A patch of protein surface that mixes charge with grease is an awkward thing to bind. The site on this nucleotidyltransferase from Microbacteriaceae offers a cluster of aspartates, several arginines, an exposed strand edge and some nonpolar side chains, including tryptophans. A binder has to replace the water around the polar groups with suitable partners while also fitting the nonpolar ones.

The target sequence is: MSISYTAEAVTLWVDDDVPSRMVWNGRRWRVSDMPTPLEDLAWSRVTHPPMIRGWRFQATNELGVSFVFDVIWSVSDREWSLVRVYD

The starting binder is an antibody Fv: VH: QVHLVQSGSELKKPGASVKVSCKASGYDFTDYSMKWVRQAPGQGLEWMGWIDTYKGRPAYAQGFTGRFVFSLDTSVDTAFLEISSLKTEDTGIYYCATTEPYKATSPGAKRKPKHVWGRGTLVTVSS VL: QSVLTQPPSASGTPGQSVNISCSGSSSNIGRYSVYWYQQLPGTAPKLLIYRDDKRSSGVPDRFSGSKSDTSASLAISGLRSEDEADYYCATWDISLKGKLFGGGTKLTVL

Predicted structure:
């Protein structure tokens, strides 16, 4: 198992309020498992509904390569950022 | 406007097969997944699964991994549900449905979802 | 097994309020947005509530949704005879890796 750390902007698409695809590294990555909110980044029950600021999901590109990704919302850059890749 | 048109009612005998169609219009077919939902007579809605319309990769809910096949014909923007070896308990209404995906420009996206359902196809399996 | 539990029936008289519950778990309602659908007799389901408490287009403000922890509720105030329908909650479930519907609640307006 390998863990890569990064801070790269990504384009994230949602379907029914969960990630369904990501554009990263010049490729389209289709979400291939059920995305899980990153609990440390979920805004608390103070806001209703809670604002989810991070996702972990498996995704597969057009070449059949699959990784697990951690993607978080960067408040300062106002964009989704890929922060970890699990091989 | 996004619109899903399903094929007409089917009357079948046990052991036969049926192929229900769901023709989409008003959007780029390969950008939206197609979802399938069953409703047995007098019963609730039951999730059957979905198919990715870009590569045609289905994901079946537990209990629908055998006799049920999702497929596509992207040349005519149509999704299909095929049920083989029909049983009387397969009787019900079969819905296709889709939801418009959208780019997430913030957490807690504010766009109203566009959930579109077909009108359903009644499949009756009777000896 | 992951289940969303709704009462099988509910009733009220015109002008009253009714609540329909949806009980789930941390694998579904506790992680994901809740949706509510109305199904009028002989028709396809129609989205009423999305993202726990937001009304879909054309839905009157007498329909409202709420969520707390692993449970959700649909409230209908000022009941009308046209509200007589089946109502379903739905959400994603991480254990099933897919969507999950509640068993449905038949609302009768007496």
């Amino acid at each position: 198992m390998s863990i890569s750390y990064t801070a790269e902007a990504v384009t994230l698409w949602v379907d029914d309020d969960v990630p369904s695809r990501m554009v990263w590294n010049g490729r389209r990555w289709r979400v291939s498992d059920m995305p899980t909110p990153l609990e440390d980044l979920a805004w608390s029950r103070v806001t209703h509904p809670p604002m989810i600021r991070g996702w972990r999901f498996q995704a597969t590109n057009e070449l059949g390569v699959s990784f697990v990704f951690d993607v978080i919302w960067s408040v300062s850059d106002r964009e989704w950022s890929l922060v970890r890749v699990y091989d | 406007q996004v619109h899903l048109v399903q094929s007409g009612s089917e009357l079948k005998k046990p052991g036969a097969s049926v192929k229900v169609s769901c023709k989409a219009s008003g959007y780029d077919f390969t950008d939206y997944s197609m979802k399938w939902v069953r409703q047995a007579p007098g019963q609730g809605l039951e999730w059957m699964g979905w198919i990715d319309t870009y590569k045609g990769r289905p994901a079946y809910a537990q209990g629908f991994t055998g006799r049920f096949v999702f497929s596509l014909d992207t040349s005519v923007d149509t999704a299909f549900l095929e049920i083989s070896s029909l049983k009387t308990e397969d009787t019900g209404i079969y819905y296709c449905a889709t939801t418009e995906p959208y780019k997430a420009t913030s957490p807690g996206a504010k766009r109203k979802p566009k959930h579109v359902w077909g009108r359903g196809t009644l499949v009756t399996v009777s000896s | 097994q992951s289940v969303l539990t709704q009462p099988p029936s509910a009733s009220g008289t015109p002008g009253q309020s009714v609540n329909i519950s949806c009980s789930g778990s941390s694998s579904n309602i506790g992680r994901y947005s809740v949706y509510w659908y109305q199904q009028l007799p002989g028709t396809a389901p129609k989205l009423l509530i999305y993202r726990d408490d937001k009304r879909s287009s054309g839905v009157p403000d007498r329909f409202s949704g709420s969520k707390s922890d692993t449970s959700a509720s649909l409230a209908i105030s000022g009941l009308r005879s046209e509200d007589e329908a089946d109502y379903y909650c739905a959400t994603w479930d991480i254990s099933l890796k897919g969507k999950l519907f509640g068993g449905g609640t038949k609302l009768t307006v007496l």

Every structure and binding outcome described here is a computational prediction, with no measurement behind it. Antibody residues are labelled HC (heavy chain) or LC (light chain) and numbered sequentially along each chain; residues without a chain label belong to the target. Each variant is built on and compared with the baseline, the best design so far.

The first variant combines HC P101G and LC Y32L. HC P101, in CDR-H3, lightly brushes target W13, V14, D15 and S20, while LC Y32, in CDR-L1, rests against V18, M34 and W55 and hydrogen bonds to the P35 backbone. Predicted binding is weaker. The leucine only grazes M34 and W55 and cannot make the hydrogen bond, and the glycine may loosen its loop. Either could be responsible.

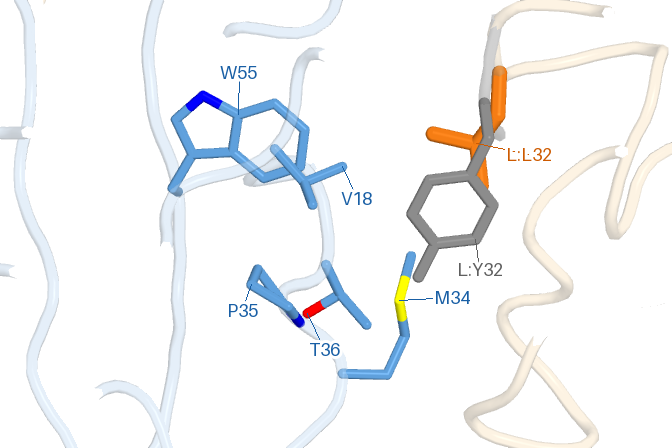
LC Y32L near target V18, M34, P35 and W55, with the old side chain gray, the new one orange and target residues blue. The close-ups each come from a single predicted structure, whose polar contacts are dashed; some don't hold up in repeat predictions, and the text doesn't count them.

LC R31S shortens a CDR-L1 arginine that skims target P37, E39 and I52. Computed binding is about the same. Serine still brushes P37 and I52, and the arginine's charge apparently contributes little.

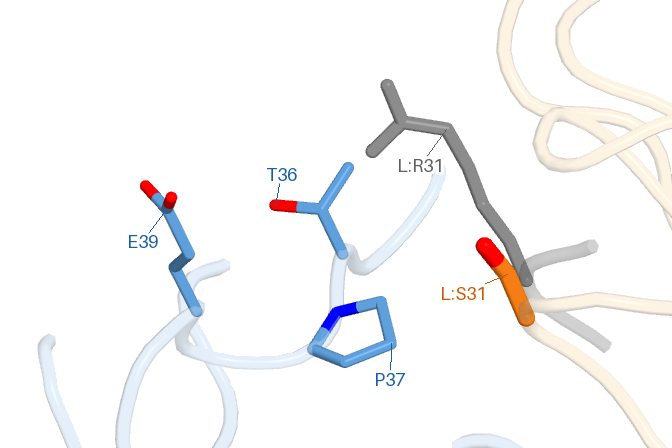
LC R31S with target T36, P37 and E39.

LC K97D reverses the charge of a CDR-L3 residue in faint contact with target M34. The substitution is expected to reduce affinity. Aspartate gains a hydrogen bond to the M34 backbone, so the contacts do not explain the loss, though an acid near target D33 could carry a cost.

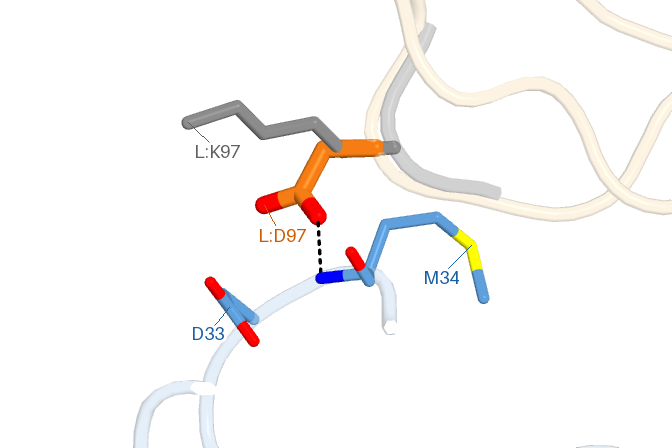
LC K97D beside target D33 and M34.

Next come HC D52S and LC R31N. HC D52, in CDR-H2, lies against target R30 and forms a salt bridge with it; LC R31 has only its glancing contacts. Computed binding goes down. The asparagine settles against P37, but the serine hardly reaches R30. Leaving that arginine without its partner is the likelier cause, although the substitutions are not separated.

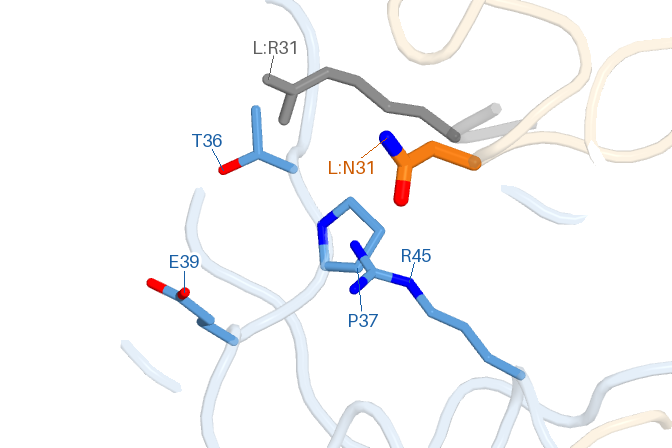
LC R31N with target T36, P37, E39 and R45.

LC Y35A is paired with LC D93F. LC Y35 hydrogen bonds to target D17 and the D16 backbone, whereas LC D93 just grazes M34. The pair is predicted to be tolerated. Neither new residue holds a target contact, and HC K35 and HC H115 lose their bonds to D16. A new salt bridge from HC D31 to R30 may compensate in part.

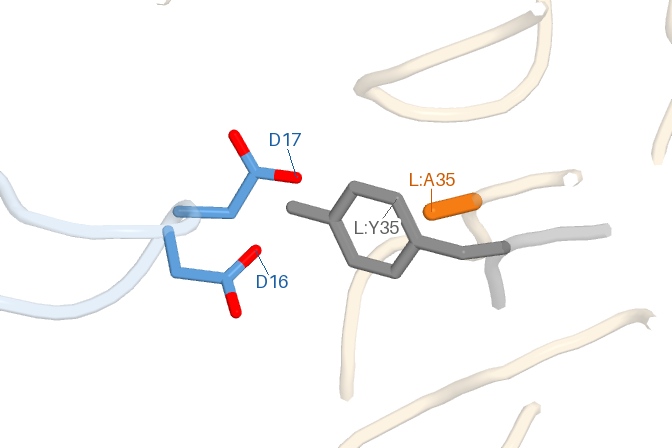
LC Y35A next to target D16 and D17.

HC D31L and HC K103R alter a CDR-H1 aspartate that pairs with target R21 and a CDR-H3 lysine that lies across T11 and W13. Expected affinity hardly changes. Leucine gives up the salt bridge, while arginine keeps the lysine's contacts, presumably because both have a long aliphatic stem.

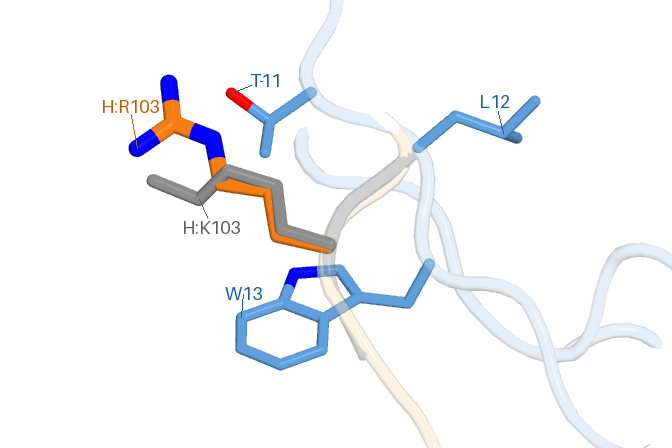
HC K103R with target T11, L12 and W13.

LC D53T changes a CDR-L2 residue with no lasting target contact. Predicted binding stays level. Threonine makes no steady contact either, as suits a position outside the interface.

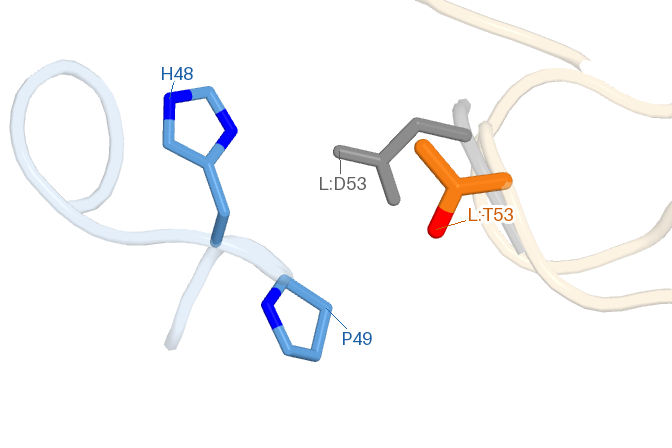
LC D53T with target H48 and P49.

HC Y102W enlarges a CDR-H3 residue that sits against target V14 and pairs with it backbone to backbone. This is expected to hurt. Tryptophan preserves both interactions, but HC A104 loses its packing against W80, so the larger ring may disturb how the loop sits.

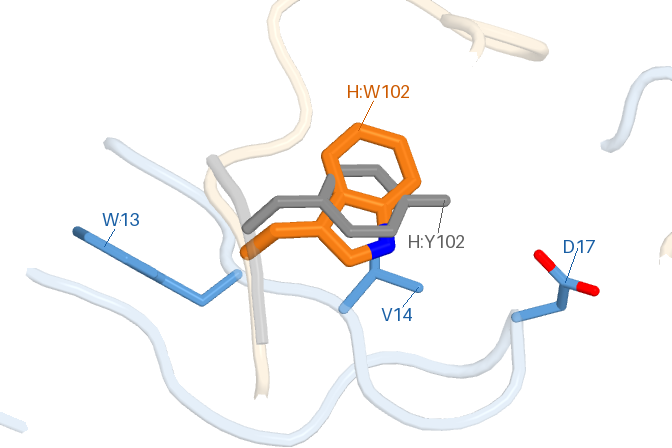
HC Y102W with target W13, V14 and D17.

HC D52Q comes with LC W92M. The aspartate is the salt-bridge partner of target R30; the tryptophan, in CDR-L3, covers D16, V18 and M34 and hydrogen bonds to the D16 backbone. Computed binding is little changed. Methionine retains only the M34 contact. Glutamine stays against R30 and bonds to the backbone of R30 and V31, while HC D31 takes up a salt bridge to R30. Unlike serine, it may be long enough to keep this region engaged.

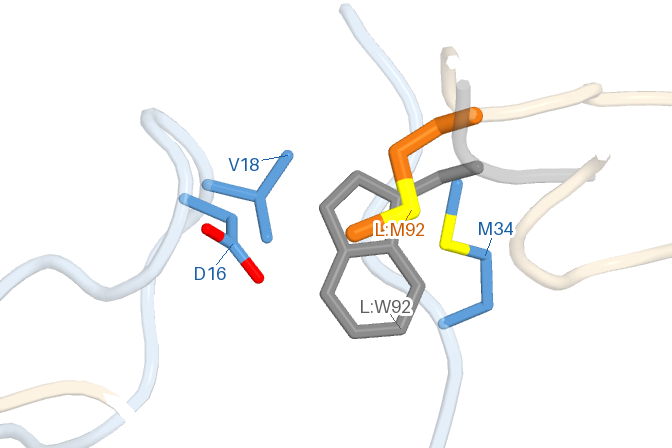
LC W92M with target D16, V18 and M34.

HC T99R replaces a small CDR-H3 residue at the edge of target D15 and D16. The substitution is predicted to be severely damaging. Arginine does form salt bridges with both aspartates, but other links disappear: HC S33 to D15, HC K35 to D16 and HC D52 to R30. Its bulk probably disrupts an already occupied polar network, despite the complementary charge.

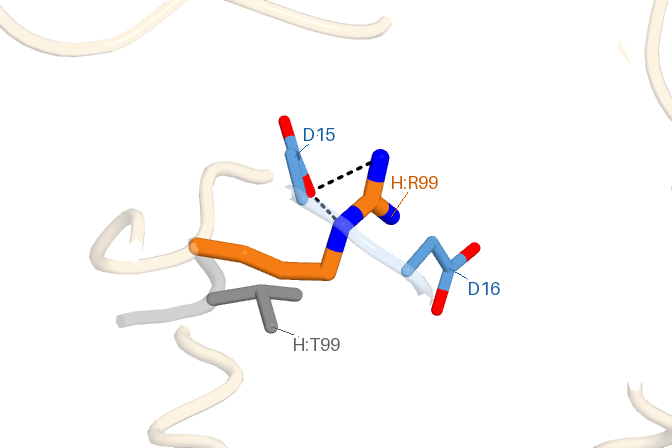
HC T99R with target D15 and D16.

LC W92R replaces the tryptophan that spans target D16, V18 and M34. Predicted binding is stronger, and this variant becomes the baseline. Arginine keeps the backbone hydrogen bond and the contacts with V18 and M34, and adds a salt bridge to D16 as HC K35 loses its own. It seems to suit a boundary between acidic and nonpolar surface, with a charged tip for one and a hydrocarbon stem for the other.

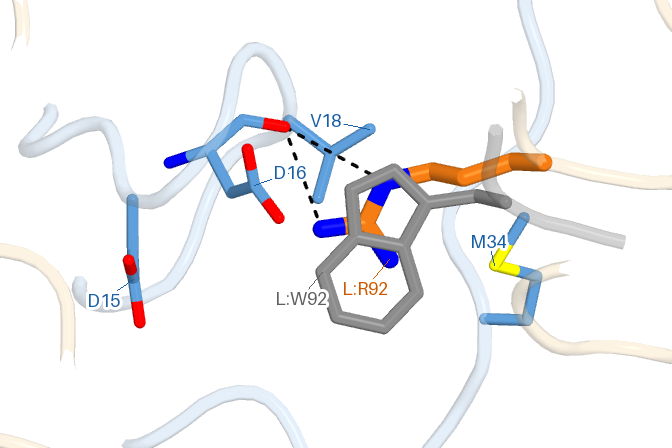
LC W92R with target D15, D16, V18 and M34.

HC K55L is then combined with LC K97D. HC K55, in CDR-H2, touches target E62 and hydrogen bonds to its backbone, and LC K97 brushes M34. Together they are expected to enhance affinity, and both are carried forward. Leucine nestles against R30 and T60, while aspartate again bonds to the M34 backbone. Since LC K97D alone was predicted to hurt, the leucine's packing is a plausible source of the gain, but the background has also changed.

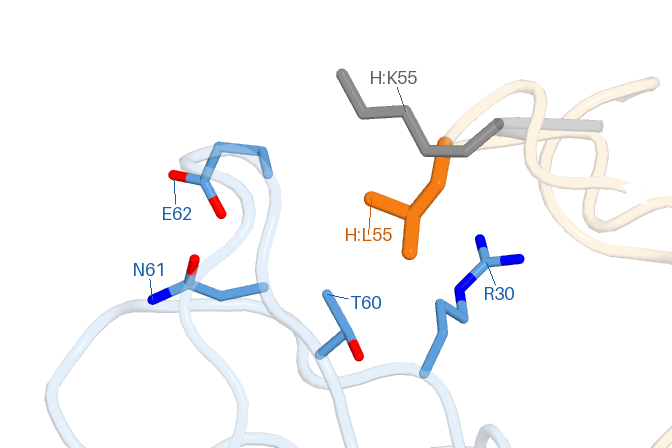
HC K55L with target R30, T60, N61 and E62.

HC A104L arrives with LC R31S. The CDR-H3 alanine uses its backbone to hydrogen bond to target L12 and W80, and LC R31 now has no steady contact. Computed binding goes up, making this the new baseline. Leucine keeps those bonds and adds side-chain packing against V14 and W80, while serine just grazes P37. Given that LC R31S was neutral earlier, better filling of this hydrophobic spot is the likely explanation.

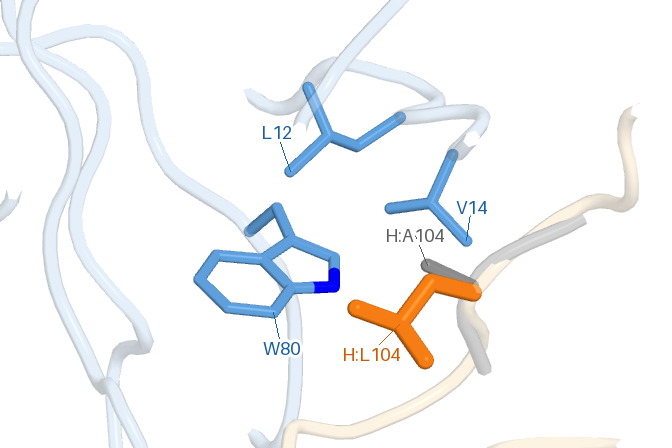
HC A104L with target L12, V14 and W80.

HC T99Y and HC Y102F both fall in CDR-H3. The threonine now contacts target D15 and D16 and hydrogen bonds to D16; the tyrosine lies against V14. Expected affinity drops. Phenylalanine preserves the V14 interactions, but HC Y99 lacks the hydrogen bond, and HC H115 no longer rests on D16. Crowding would fit the earlier arginine result, though the lost hydroxyl at HC 102 may matter too.

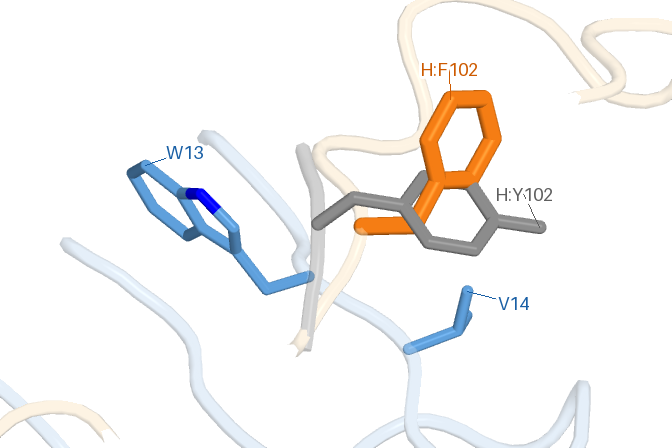
HC Y102F with target W13 and V14.

HC Y54F and LC S31G each remove a hydroxyl. The CDR-H2 tyrosine lies against target R28, R30 and E62, and the serine skims P37. The pair is predicted to be tolerated. Glycine loses that faint contact and phenylalanine keeps the tyrosine's, suggesting that the ring is what counts.

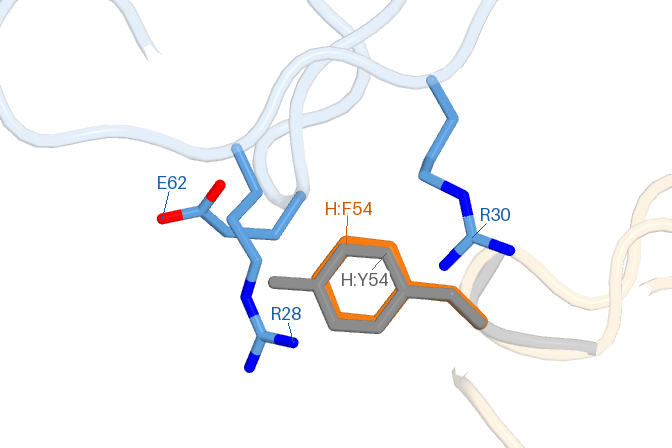
HC Y54F with target R28, R30 and E62.

HC Y54S and HC L104F change that same tyrosine and the leucine against target V14 and W80. Predicted binding is much weaker. Serine scarcely reaches R30, and HC D31 loses a salt bridge to R28. Phenylalanine keeps the leucine's contacts and adds L12. Losing the ring at HC 54 is a likely cause, but overfilling at HC 104 cannot be excluded.

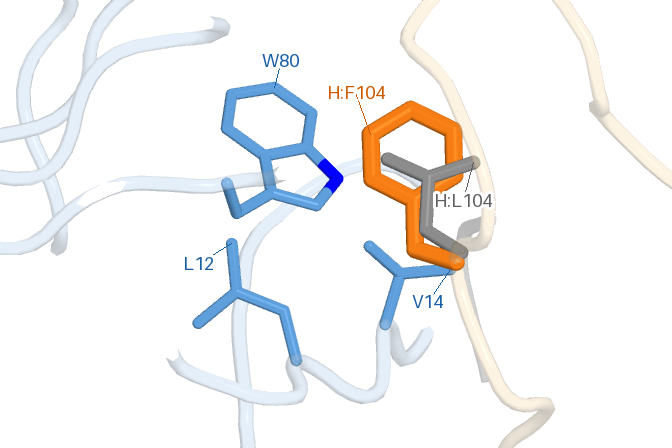
HC L104F with target L12, V14 and W80.

LC G30K adds a charge at a CDR-L1 position that makes no steady target contact. Computed binding holds roughly constant. The lysine finds no partner and probably stays in solvent.

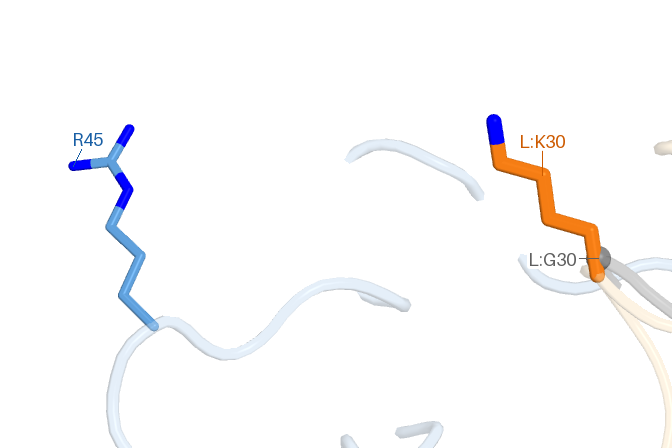
LC G30K with target R45.

HC R57H and HC K103F replace a CDR-H2 arginine touching target S32 and the lysine across T11 and W13. This is expected to hurt badly. Histidine loses the S32 contact, while phenylalanine still meets T11 and W13. The contacts hardly account for so large a drop; removing positive charges opposite an acid-rich target may contribute.

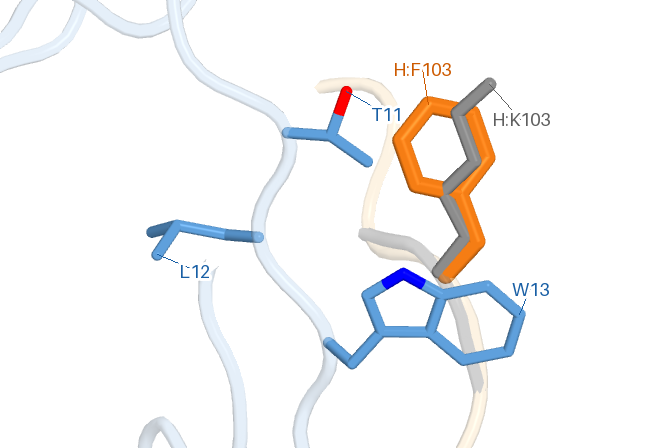
HC K103F with target T11, L12 and W13.

The best design overall carries HC K55L, HC A104L, LC R31S, LC W92R and LC K97D. Its interface is modelled with confidence, and its predicted binding is far stronger than that of the start.

Its sequence is: VH: QVHLVQSGSELKKPGASVKVSCKASGYDFTDYSMKWVRQAPGQGLEWMGWIDTYLGRPAYAQGFTGRFVFSLDTSVDTAFLEISSLKTEDTGIYYCATTEPYKLTSPGAKRKPKHVWGRGTLVTVSS VL: QSVLTQPPSASGTPGQSVNISCSGSSSNIGSYSVYWYQQLPGTAPKLLIYRDDKRSSGVPDRFSGSKSDTSASLAISGLRSEDEADYYCATRDISLDGKLFGGGTKLTVL

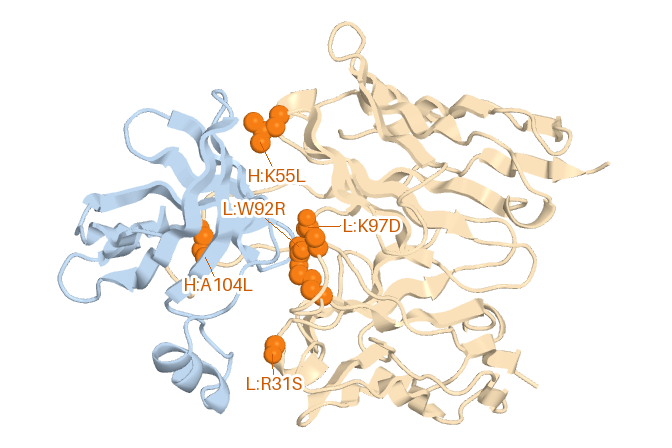
The whole final complex, with the target pale blue, the binder pale orange and side chains that differ from the start as orange spheres.

The predictions favor a binder whose CDR-H3 backbone pairs with target L12 and V14, with tyrosine at HC 102, a long basic residue at HC 103 and leucine at HC 104 against V14 and W80. Around target D15, D16 and D17, they favor a polar network that includes HC K35, LC R51 and LC K99, with a small residue at HC 99. LC 92 does best as an arginine, which in the final model bonds to the D15 and D16 backbone and lies against V18 and M34, alongside LC Y32. Target R30 appears to want an aromatic ring at HC 54, leucine at HC 55 and aspartate or glutamine at HC 52.

LC 30, 31 and 53 appear to offer little. The models argue against bulk at HC 99 and tryptophan at HC 102 and, less certainly because the substitutions came in pairs, against shrinking HC 52 or HC 54 to serine or replacing both HC R57 and HC K103 with uncharged rings.